Fimbria A Protein and a 73-Residue Minibinder: Mutations and Their Predicted Effects

Target, Fimbria A protein: MKISKIASAVVLTMGVASFAAQADQGSGKVTFWGSIIDAPCSIKNGYGDQRIELGQISNTLLDNGGISTPRPFNIELENCSFEKDASGNPLYNTVTVTFAGGNVPNDMSMLAITGQAAGAGVRIQDTSGQPVTLLVPTSGRILGIGDNSLKFAAYLEKIASVTNVTPGDFEAVTNFTLAYQ
Starting binder design: GHIELLEVDITIAPDAKADKKGYYAANINIRVRRDDGEIVDGEKQAAVRPSDDGKSLILYFEFDNQIFKFRLN

Co-folded model of the target and the binder:
Amino acid sequence: MKISKIASAVVLTMGVASFAAQADQGSGKVTFWGSIIDAPCSIKNGYGDQRIELGQISNTLLDNGGISTPRPFNIELENCSFEKDASGNPLYNTVTVTFAGGNVPNDMSMLAITGQAAGAGVRIQDTSGQPVTLLVPTSGRILGIGDNSLKFAAYLEKIASVTNVTPGDFEAVTNFTLAYQ
Amino acid sequence: GHIELLEVDITIAPDAKADKKGYYAANINIRVRRDDGEIVDGEKQAAVRPSDDGKSLILYFEFDNQIFKFRLN
């Protein structure tokens, strides 16, 4: 019967309804990761791996005993929470920072550089303006509940035994460690 | 992490000078025992100064990504 063939043609148009050709146009994965640590504070995301630009620094400035402009960097601590002793006083609320890395020969307060530049190193200063000693913990800082900021600055200086620095690009890397007491 | 320092040899350059906090840059050869009993030898950079009373040496170095302090003597 001609009508059933026309109905079949309409059913084939149902195959257009399987605009399942508009099927999935992309899929992906989102991964959530981190760690649970045995410490009173967390390092705020982005502050555990920092890159600080010291800028362009004149070799003449360094050769004449000058320093580069100190550039601030912070270690930002968040969500600090402390256990309490029997008297209700906070425990482990004092933090020290220890910076590690290769020192300049005969200078435990100067971080060695790599790259094309030579004859200079990086000093890290605390809020007192005094250079830190690599591998030696800083003076203890008392922490408050919540967020705390550990403030430092870094600058470039000529190595004392060098007469003239070698111009070029440089990088210095330090790892820091927090200790709570 | 805990370690026991079994041996240490400290080398400081002849013309070394202390930094403003009194620390000398040193190279050390160490033998340590880990918590599991493993004995490890290593060569490390270290910070060294005399104690305030002059009777001992204060030594800092990194091992297993941790900072250790020892008083020698």

Every structure and every verdict on binding below comes from computation; none has been tested at the bench.

1. Suppose the binder takes K21F/A47Y, one mutation in a loop and one on strand 3. What happens to binding?
Prediction: the mutant is a far poorer predicted binder, so the starting design remains the best design so far. Lys21 makes only slight contact with the target's Asp126, Pro131, Val132 and Thr133, while Ala47 sits against the target's Met108. The model cannot place the mutant reliably, so the new contacts are unknown. A likely reason is size: Tyr is much bulkier than Ala beside Met108. The two mutations are not separated.

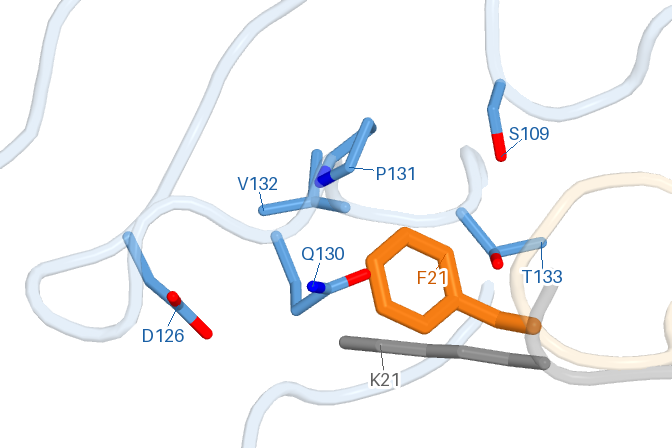
Close-up of K21F, with the old side chain in gray, the new one in orange and target residues, including Pro131 and Thr133, in blue. Here and below, any dashes link polar atoms that lie close in one sampled model; the discussion ignores those that don't recur across predictions.

2. The same loop position can take a polar side chain instead. What does K21N/Q45N do, with its second mutation on strand 3?
Prediction: computed binding goes up, and this mutant becomes the best design so far. Lys21 only grazed the target; Asn21 hydrogen-bonds to the target's Gln130 and Thr133, and its side chain also bonds to the backbone of Pro131. Asn45 keeps the hydrogen bond that Gln45 made to the target's Asn103. The binder's neighboring Lys20 now rests on Pro131 too. The new polar contacts at position 21 probably help, though the pair was tested together.

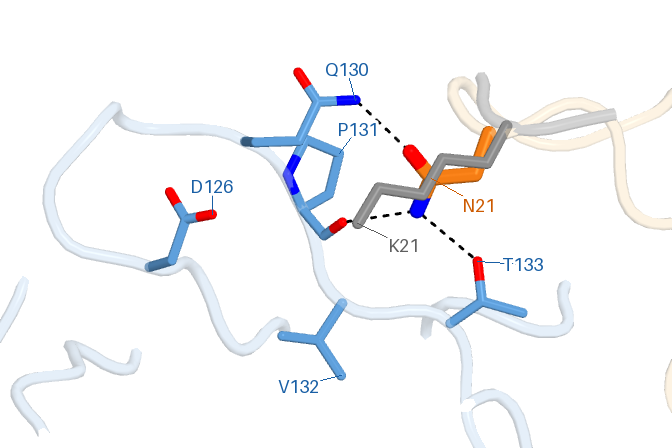
Close-up of K21N near the target's Gln130, Pro131 and Thr133.

3. Now turn to two neighboring strands of the binder. How does A46L/E62R, on strands 3 and 4, compare with the best design so far?
Prediction: it falls far behind, and the best design so far is unchanged. Ala46 lightly touches the target's Met108 and Leu135; Glu62 lightly touches Ala100 and Leu135. Neither replacement can be placed with confidence. Leu is larger than Ala, and Arg reverses the charge of Glu, so either change could disturb the fit. This mutant cannot say which matters more.

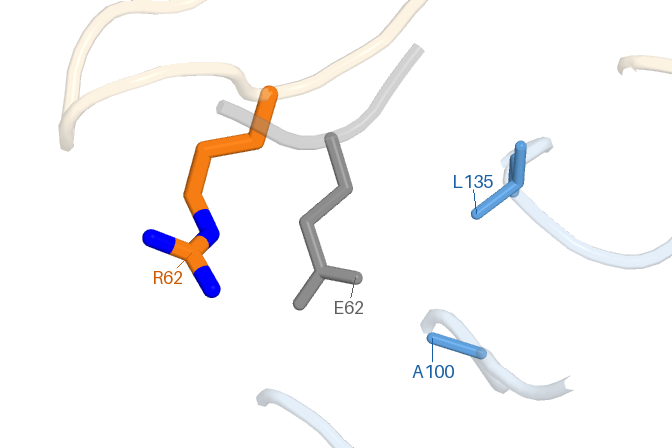
Close-up of E62R near the target's Ala100 and Leu135.

4. What if A46L is paired with a different partner, giving A46L/A47T on strand 3?
Prediction: the mutant is expected to reduce affinity sharply, and the best design so far stays in place. Before the change, Ala46 has slight contact with the target's Met108 and Leu135, and Ala47 lies against Met108. Afterward, the model offers no dependable position for either side chain. Both new residues are larger than Ala, which suggests crowding. A46L has now appeared in two mutants with large predicted losses, but never alone.

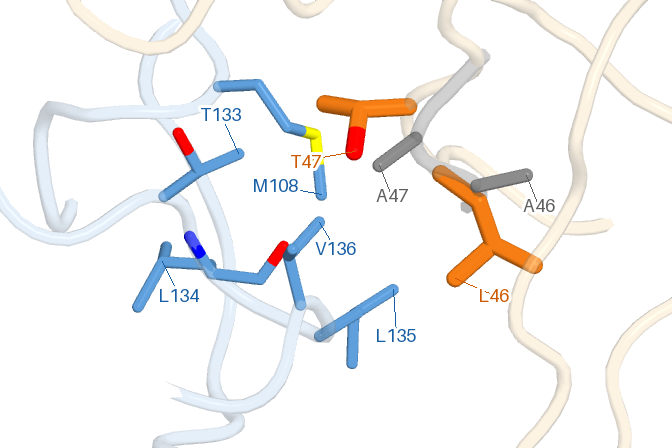
Close-up of A46L/A47T near the target's Met108 and Leu135.

5. Consider two aromatic replacements on strand 2, Y23F/A25Y. Where does this mutant land?
Prediction: the modelled interface deteriorates greatly, and the best design so far is kept. Yet Phe23 still packs against the target's Thr133 and Val136, just as Tyr23 did. Ala25 contacts the target's Asn106, Asp107 and Met108; Tyr25 instead contacts Asn103 and Met108. The bulk of Tyr at position 25 may disturb the fit, but these contacts alone do not account for so large a drop.

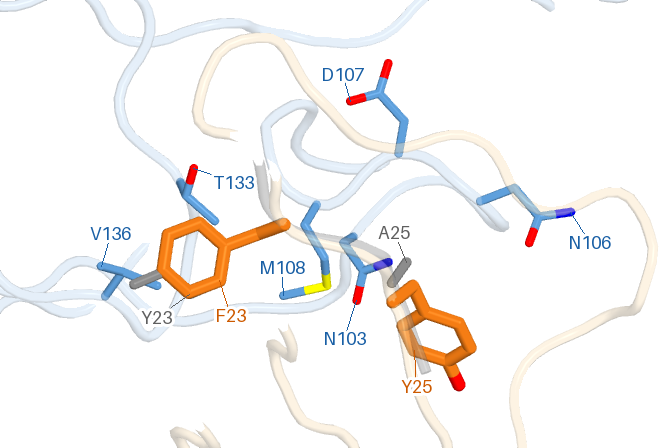
Close-up of Y23F/A25Y near the target's Asn103, Met108, Thr133 and Val136.

6. Two small residues, on strands 2 and 3, can both be made larger and greasier. What is the effect of A25L/A47V?
Prediction: this is a much poorer predicted binder, and the best design so far does not change. Ala25 packs on the target's Asn106, Asp107 and Met108, and Ala47 also meets Met108. With Leu and Val in their places, the model loses a trustworthy arrangement. Extra bulk around Met108 is a plausible cause. Added greasiness brings no predicted benefit here, though the two mutations cannot be judged separately.

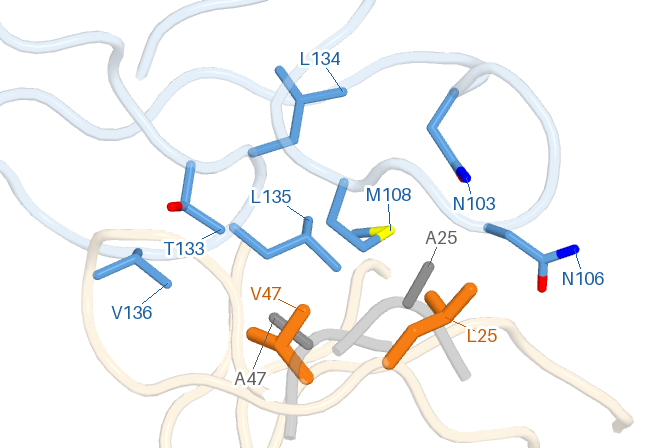
Close-up of A25L/A47V near the target's Asn106 and Met108.

7. K17L/R71I removes two positive charges from the binder, one in a loop and one on strand 5. Does the prediction move?
Prediction: computed binding holds about level, and the best design so far is retained. Lys17 has only a faint contact with the target's Asn106, and Leu17 has the same. Position 71 has no steady contact with the target before or after the mutation. With so little contact to alter, a small effect is unsurprising.

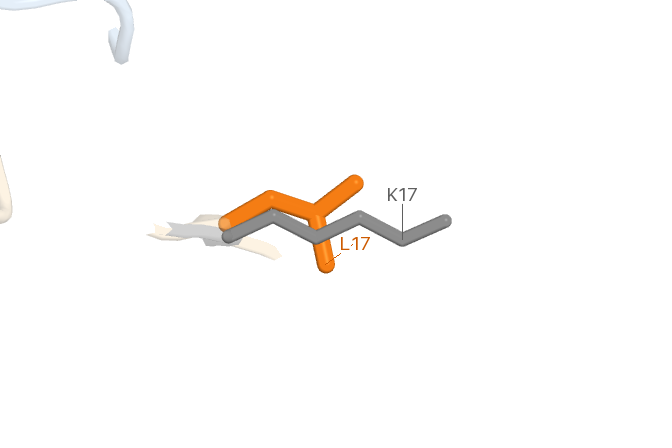
Close-up of K17L, where no target residue is close enough to be drawn.

8. Put a positive charge on strand 2 and another on strand 4, as Y23R/E62R. What should we expect?
Prediction: the mutant comes out far behind, so the best design so far carries on. Tyr23 packs against the target's Thr133 and Val136, while Glu62 only brushes Ala100 and Leu135. Neither Arg has a reliable modelled position. Exchanging an aromatic ring for a charged chain beside Val136 probably costs favorable packing. E62R may contribute as well, since it also accompanied a large predicted loss with A46L.

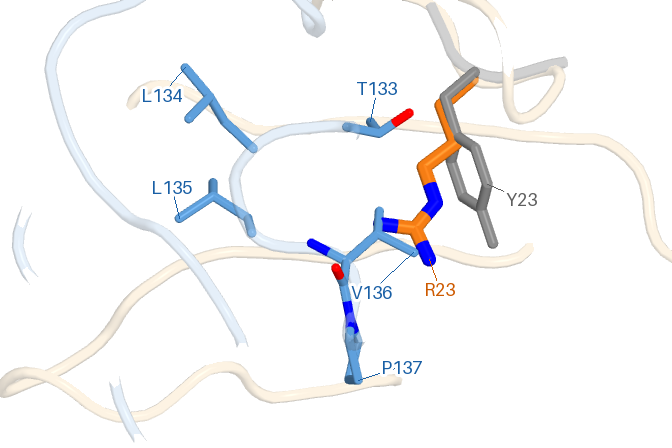
Close-up of Y23R near the target's Thr133 and Val136.

9. A25Y returns on strand 2, now with a loop mutation, as D19S/A25Y. How does the new pairing fare?
Prediction: affinity is expected to fall heavily, leaving the best design so far as it was. Asp19 hydrogen-bonds to the target's Ser109 and Thr133 and packs on both. Ala25 touches Asn106, Asp107 and Met108. Neither new side chain is placed with confidence. Ser is shorter than Asp and lacks its charge, so it may not replace those polar contacts. A25Y is also under suspicion, having appeared in another mutant with a large predicted loss.

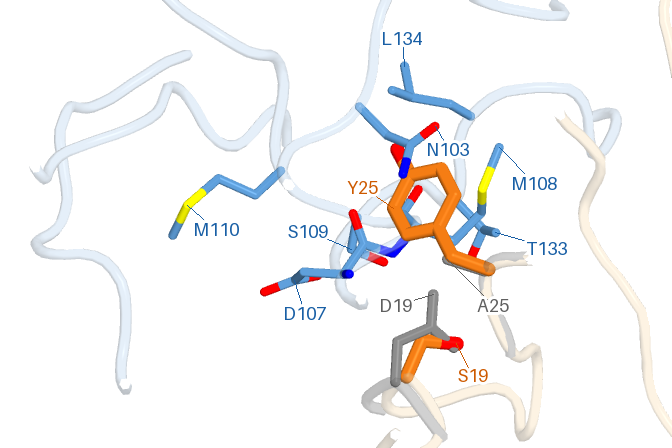
Close-up of D19S/A25Y near the target's Asp107, Met108, Ser109 and Thr133.

10. What follows from Y24F/Y60R, which alters one Tyr on strand 2 and another on strand 4?
Prediction: the modelled interface becomes much worse, and the best design so far stands. Tyr24 has only slight contact with the target's Met108. Tyr60 is more involved, packing on Leu135, Val136 and Pro137. No dependable pose remains for the mutant. A charged Arg is a poor match for that largely nonpolar patch, making Y60R the likelier source of trouble, although Y24F was not tested alone.

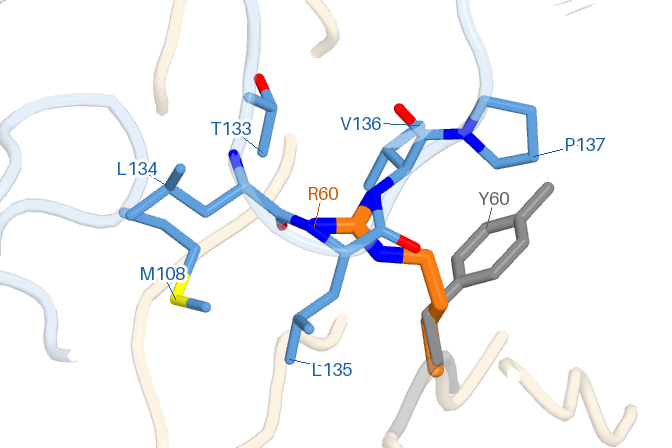
Close-up of Y60R near the target's Leu135, Val136 and Pro137.

11. Position 21 can be switched back to its starting residue while strand 5 also changes. What does N21K/I67M do?
Prediction: it is a far poorer predicted binder, and the best design so far is not replaced. Asn21 loses its hydrogen bonds to the target's Gln130, Thr133 and the backbone of Pro131; Lys21 forms a salt bridge with Asp126 instead. Met67 still packs on Thr98 but no longer on Leu135, which Ile67 also reached. Elsewhere, Lys20 loses Pro131 and Ala25 loses Asp107. One new salt bridge apparently does not make up for these combined losses.

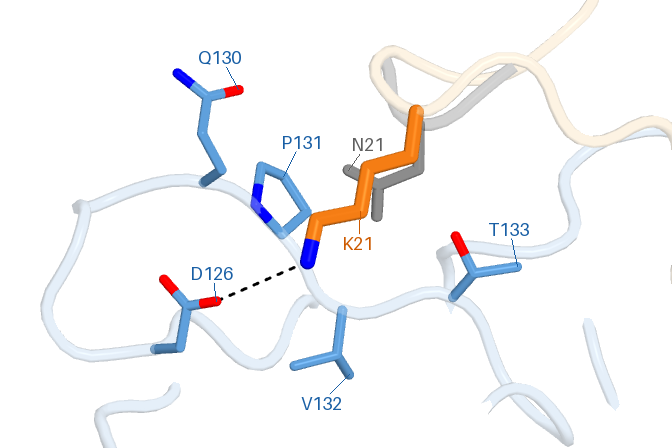
Close-up of N21K near the target's Asp126, Gln130, Pro131 and Thr133.

12. Next comes T11D/Y24W, with mutations on strands 1 and 2. Does either side of the comparison pull ahead?
Prediction: the mutant comes out ahead and becomes the best design so far. The contacts do not show why. Position 11 has no steady contact with the target as Thr or as Asp, and Trp24 touches the target's Met108 as lightly as Tyr24 did. An effect within the binder itself is possible, but the contacts cannot confirm it or divide the credit.

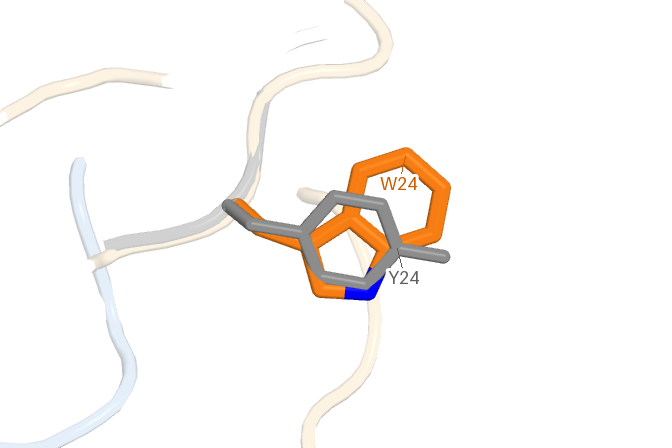
Close-up of Y24W, where no target residue is close enough to be drawn.

13. How does G42A/F68H, on strands 3 and 5, measure up?
Prediction: there is little to separate it from the best design so far, which is kept. Neither position has steady contact with the target, before or after mutation. That fits the nearly flat result, even though F68H swaps a greasy ring for a more polar one.

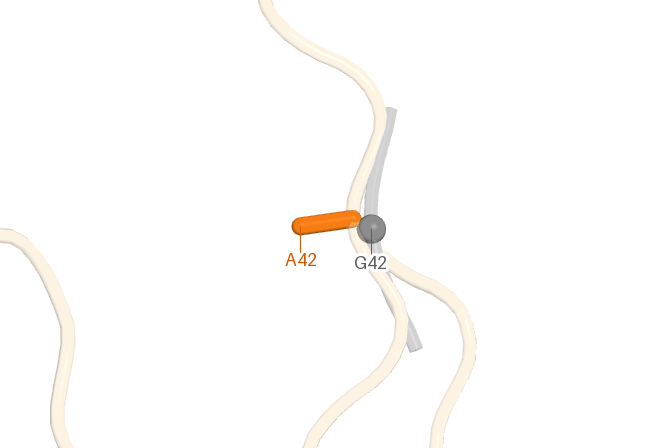
Close-up of G42A, where no target residue is close enough to be drawn.

14. Two adjacent loop residues change together in K20E/N21A. What becomes of the interface?
Prediction: computed binding goes down, and the best design so far remains. Glu20 still packs on the target's Pro131, as Lys20 did, despite the reversed charge. At position 21, the hydrogen bonds to Gln130, Thr133 and the backbone of Pro131 disappear, leaving Ala21 with slight contact to Thr133. Ala has no polar side-chain group to replace them, a likely reason for the loss, though K20E may share in it.

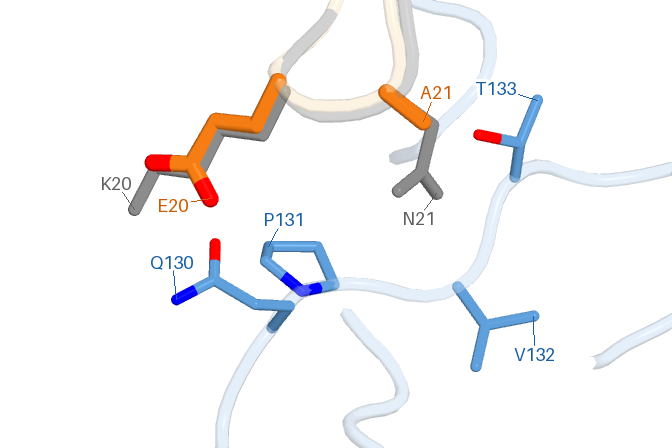
Close-up of K20E/N21A near the target's Gln130, Pro131 and Thr133.

15. What does Q66E/R71I, a pair on strand 5, change?
Prediction: almost nothing; the two designs come out about equal, and the best design so far is held. Neither position has steady contact with the target in either version. Their altered charges therefore have no direct partner in the modelled interface. R71I was also part of the earlier, nearly neutral K17L/R71I mutant.

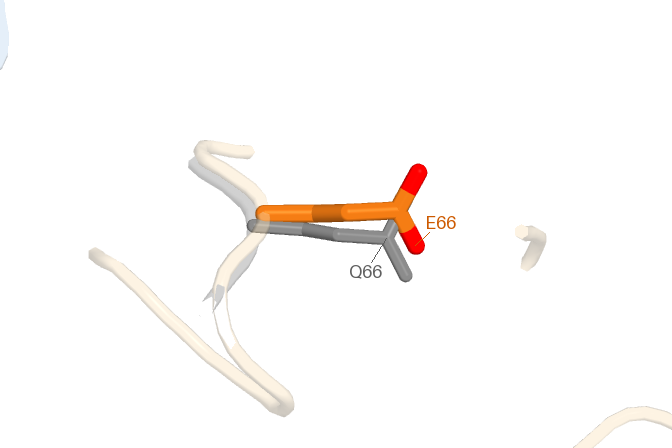
Close-up of Q66E, where no target residue is close enough to be drawn.

16. Finally, Y23I/A47V places branched, greasy residues on strands 2 and 3. Where does it rank?
Prediction: it is a much poorer predicted binder, and the best design so far is unchanged. Tyr23 packs on the target's Thr133 and Val136, and Ala47 on Met108. The mutant has no reliable pose. Ile is nonpolar but lacks the aromatic ring of Tyr, while Val adds bulk at position 47; either difference could matter.

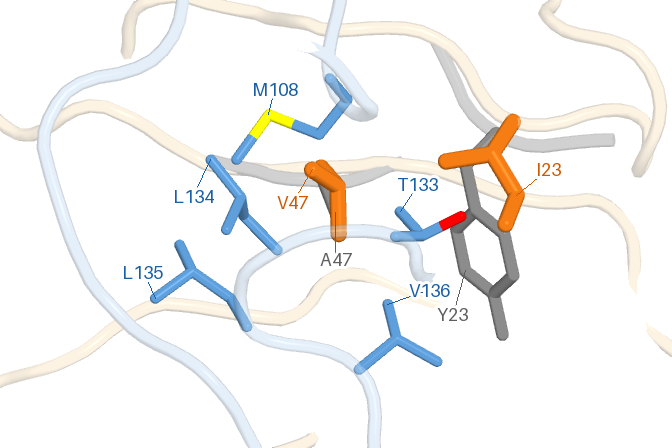
Close-up of Y23I/A47V near the target's Met108, Thr133 and Val136.

The overall best is therefore the T11D/Y24W mutant, which also carries K21N/Q45N. It is a far better predicted binder than the starting design.

Final design: GHIELLEVDIDIAPDAKADKNGYWAANINIRVRRDDGEIVDGEKNAAVRPSDDGKSLILYFEFDNQIFKFRLN

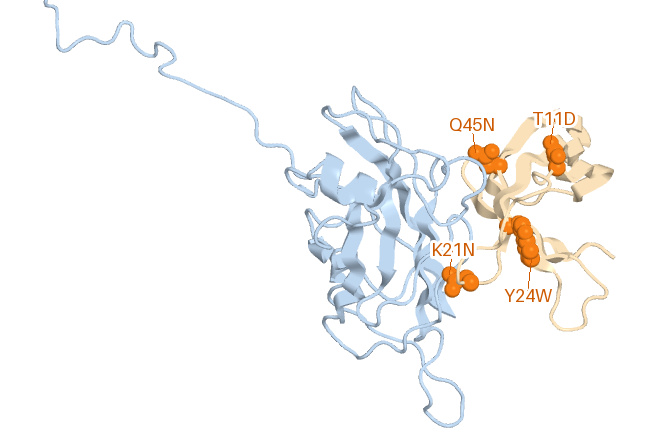
The whole final complex, with the target in pale blue, the binder in pale orange and the side chains that differ from the start as orange spheres.

What does this target want from a binder? Around the target's Met108, the predictions favor small side chains: Ala at positions 25 and 47, and probably at 46. Every larger residue tried there accompanied a large predicted loss, though always with a second mutation.

Near Thr133 and Val136, they favor Tyr23; mutants with Phe, Arg or Ile there all fell far behind, again never alone. Tyr60 suits the patch of Leu135, Val136 and Pro137, where Arg is best avoided. Ile67 covers Thr98 and Leu135, and Met67 loses part of that contact.

The polar positions need side chains that can hydrogen-bond. Asp19 serves Ser109 and Thr133, Asn45 serves Asn103, and Asn21 serves Gln130, Thr133 and the backbone of Pro131. Both mutants that replaced Asn21 ranked lower, but each had a partner mutation.

Away from these contacts, positions 17, 42, 66, 68 and 71 tolerated the changes tried. The gain with T11D/Y24W is a reminder that contacts with the target do not explain every prediction.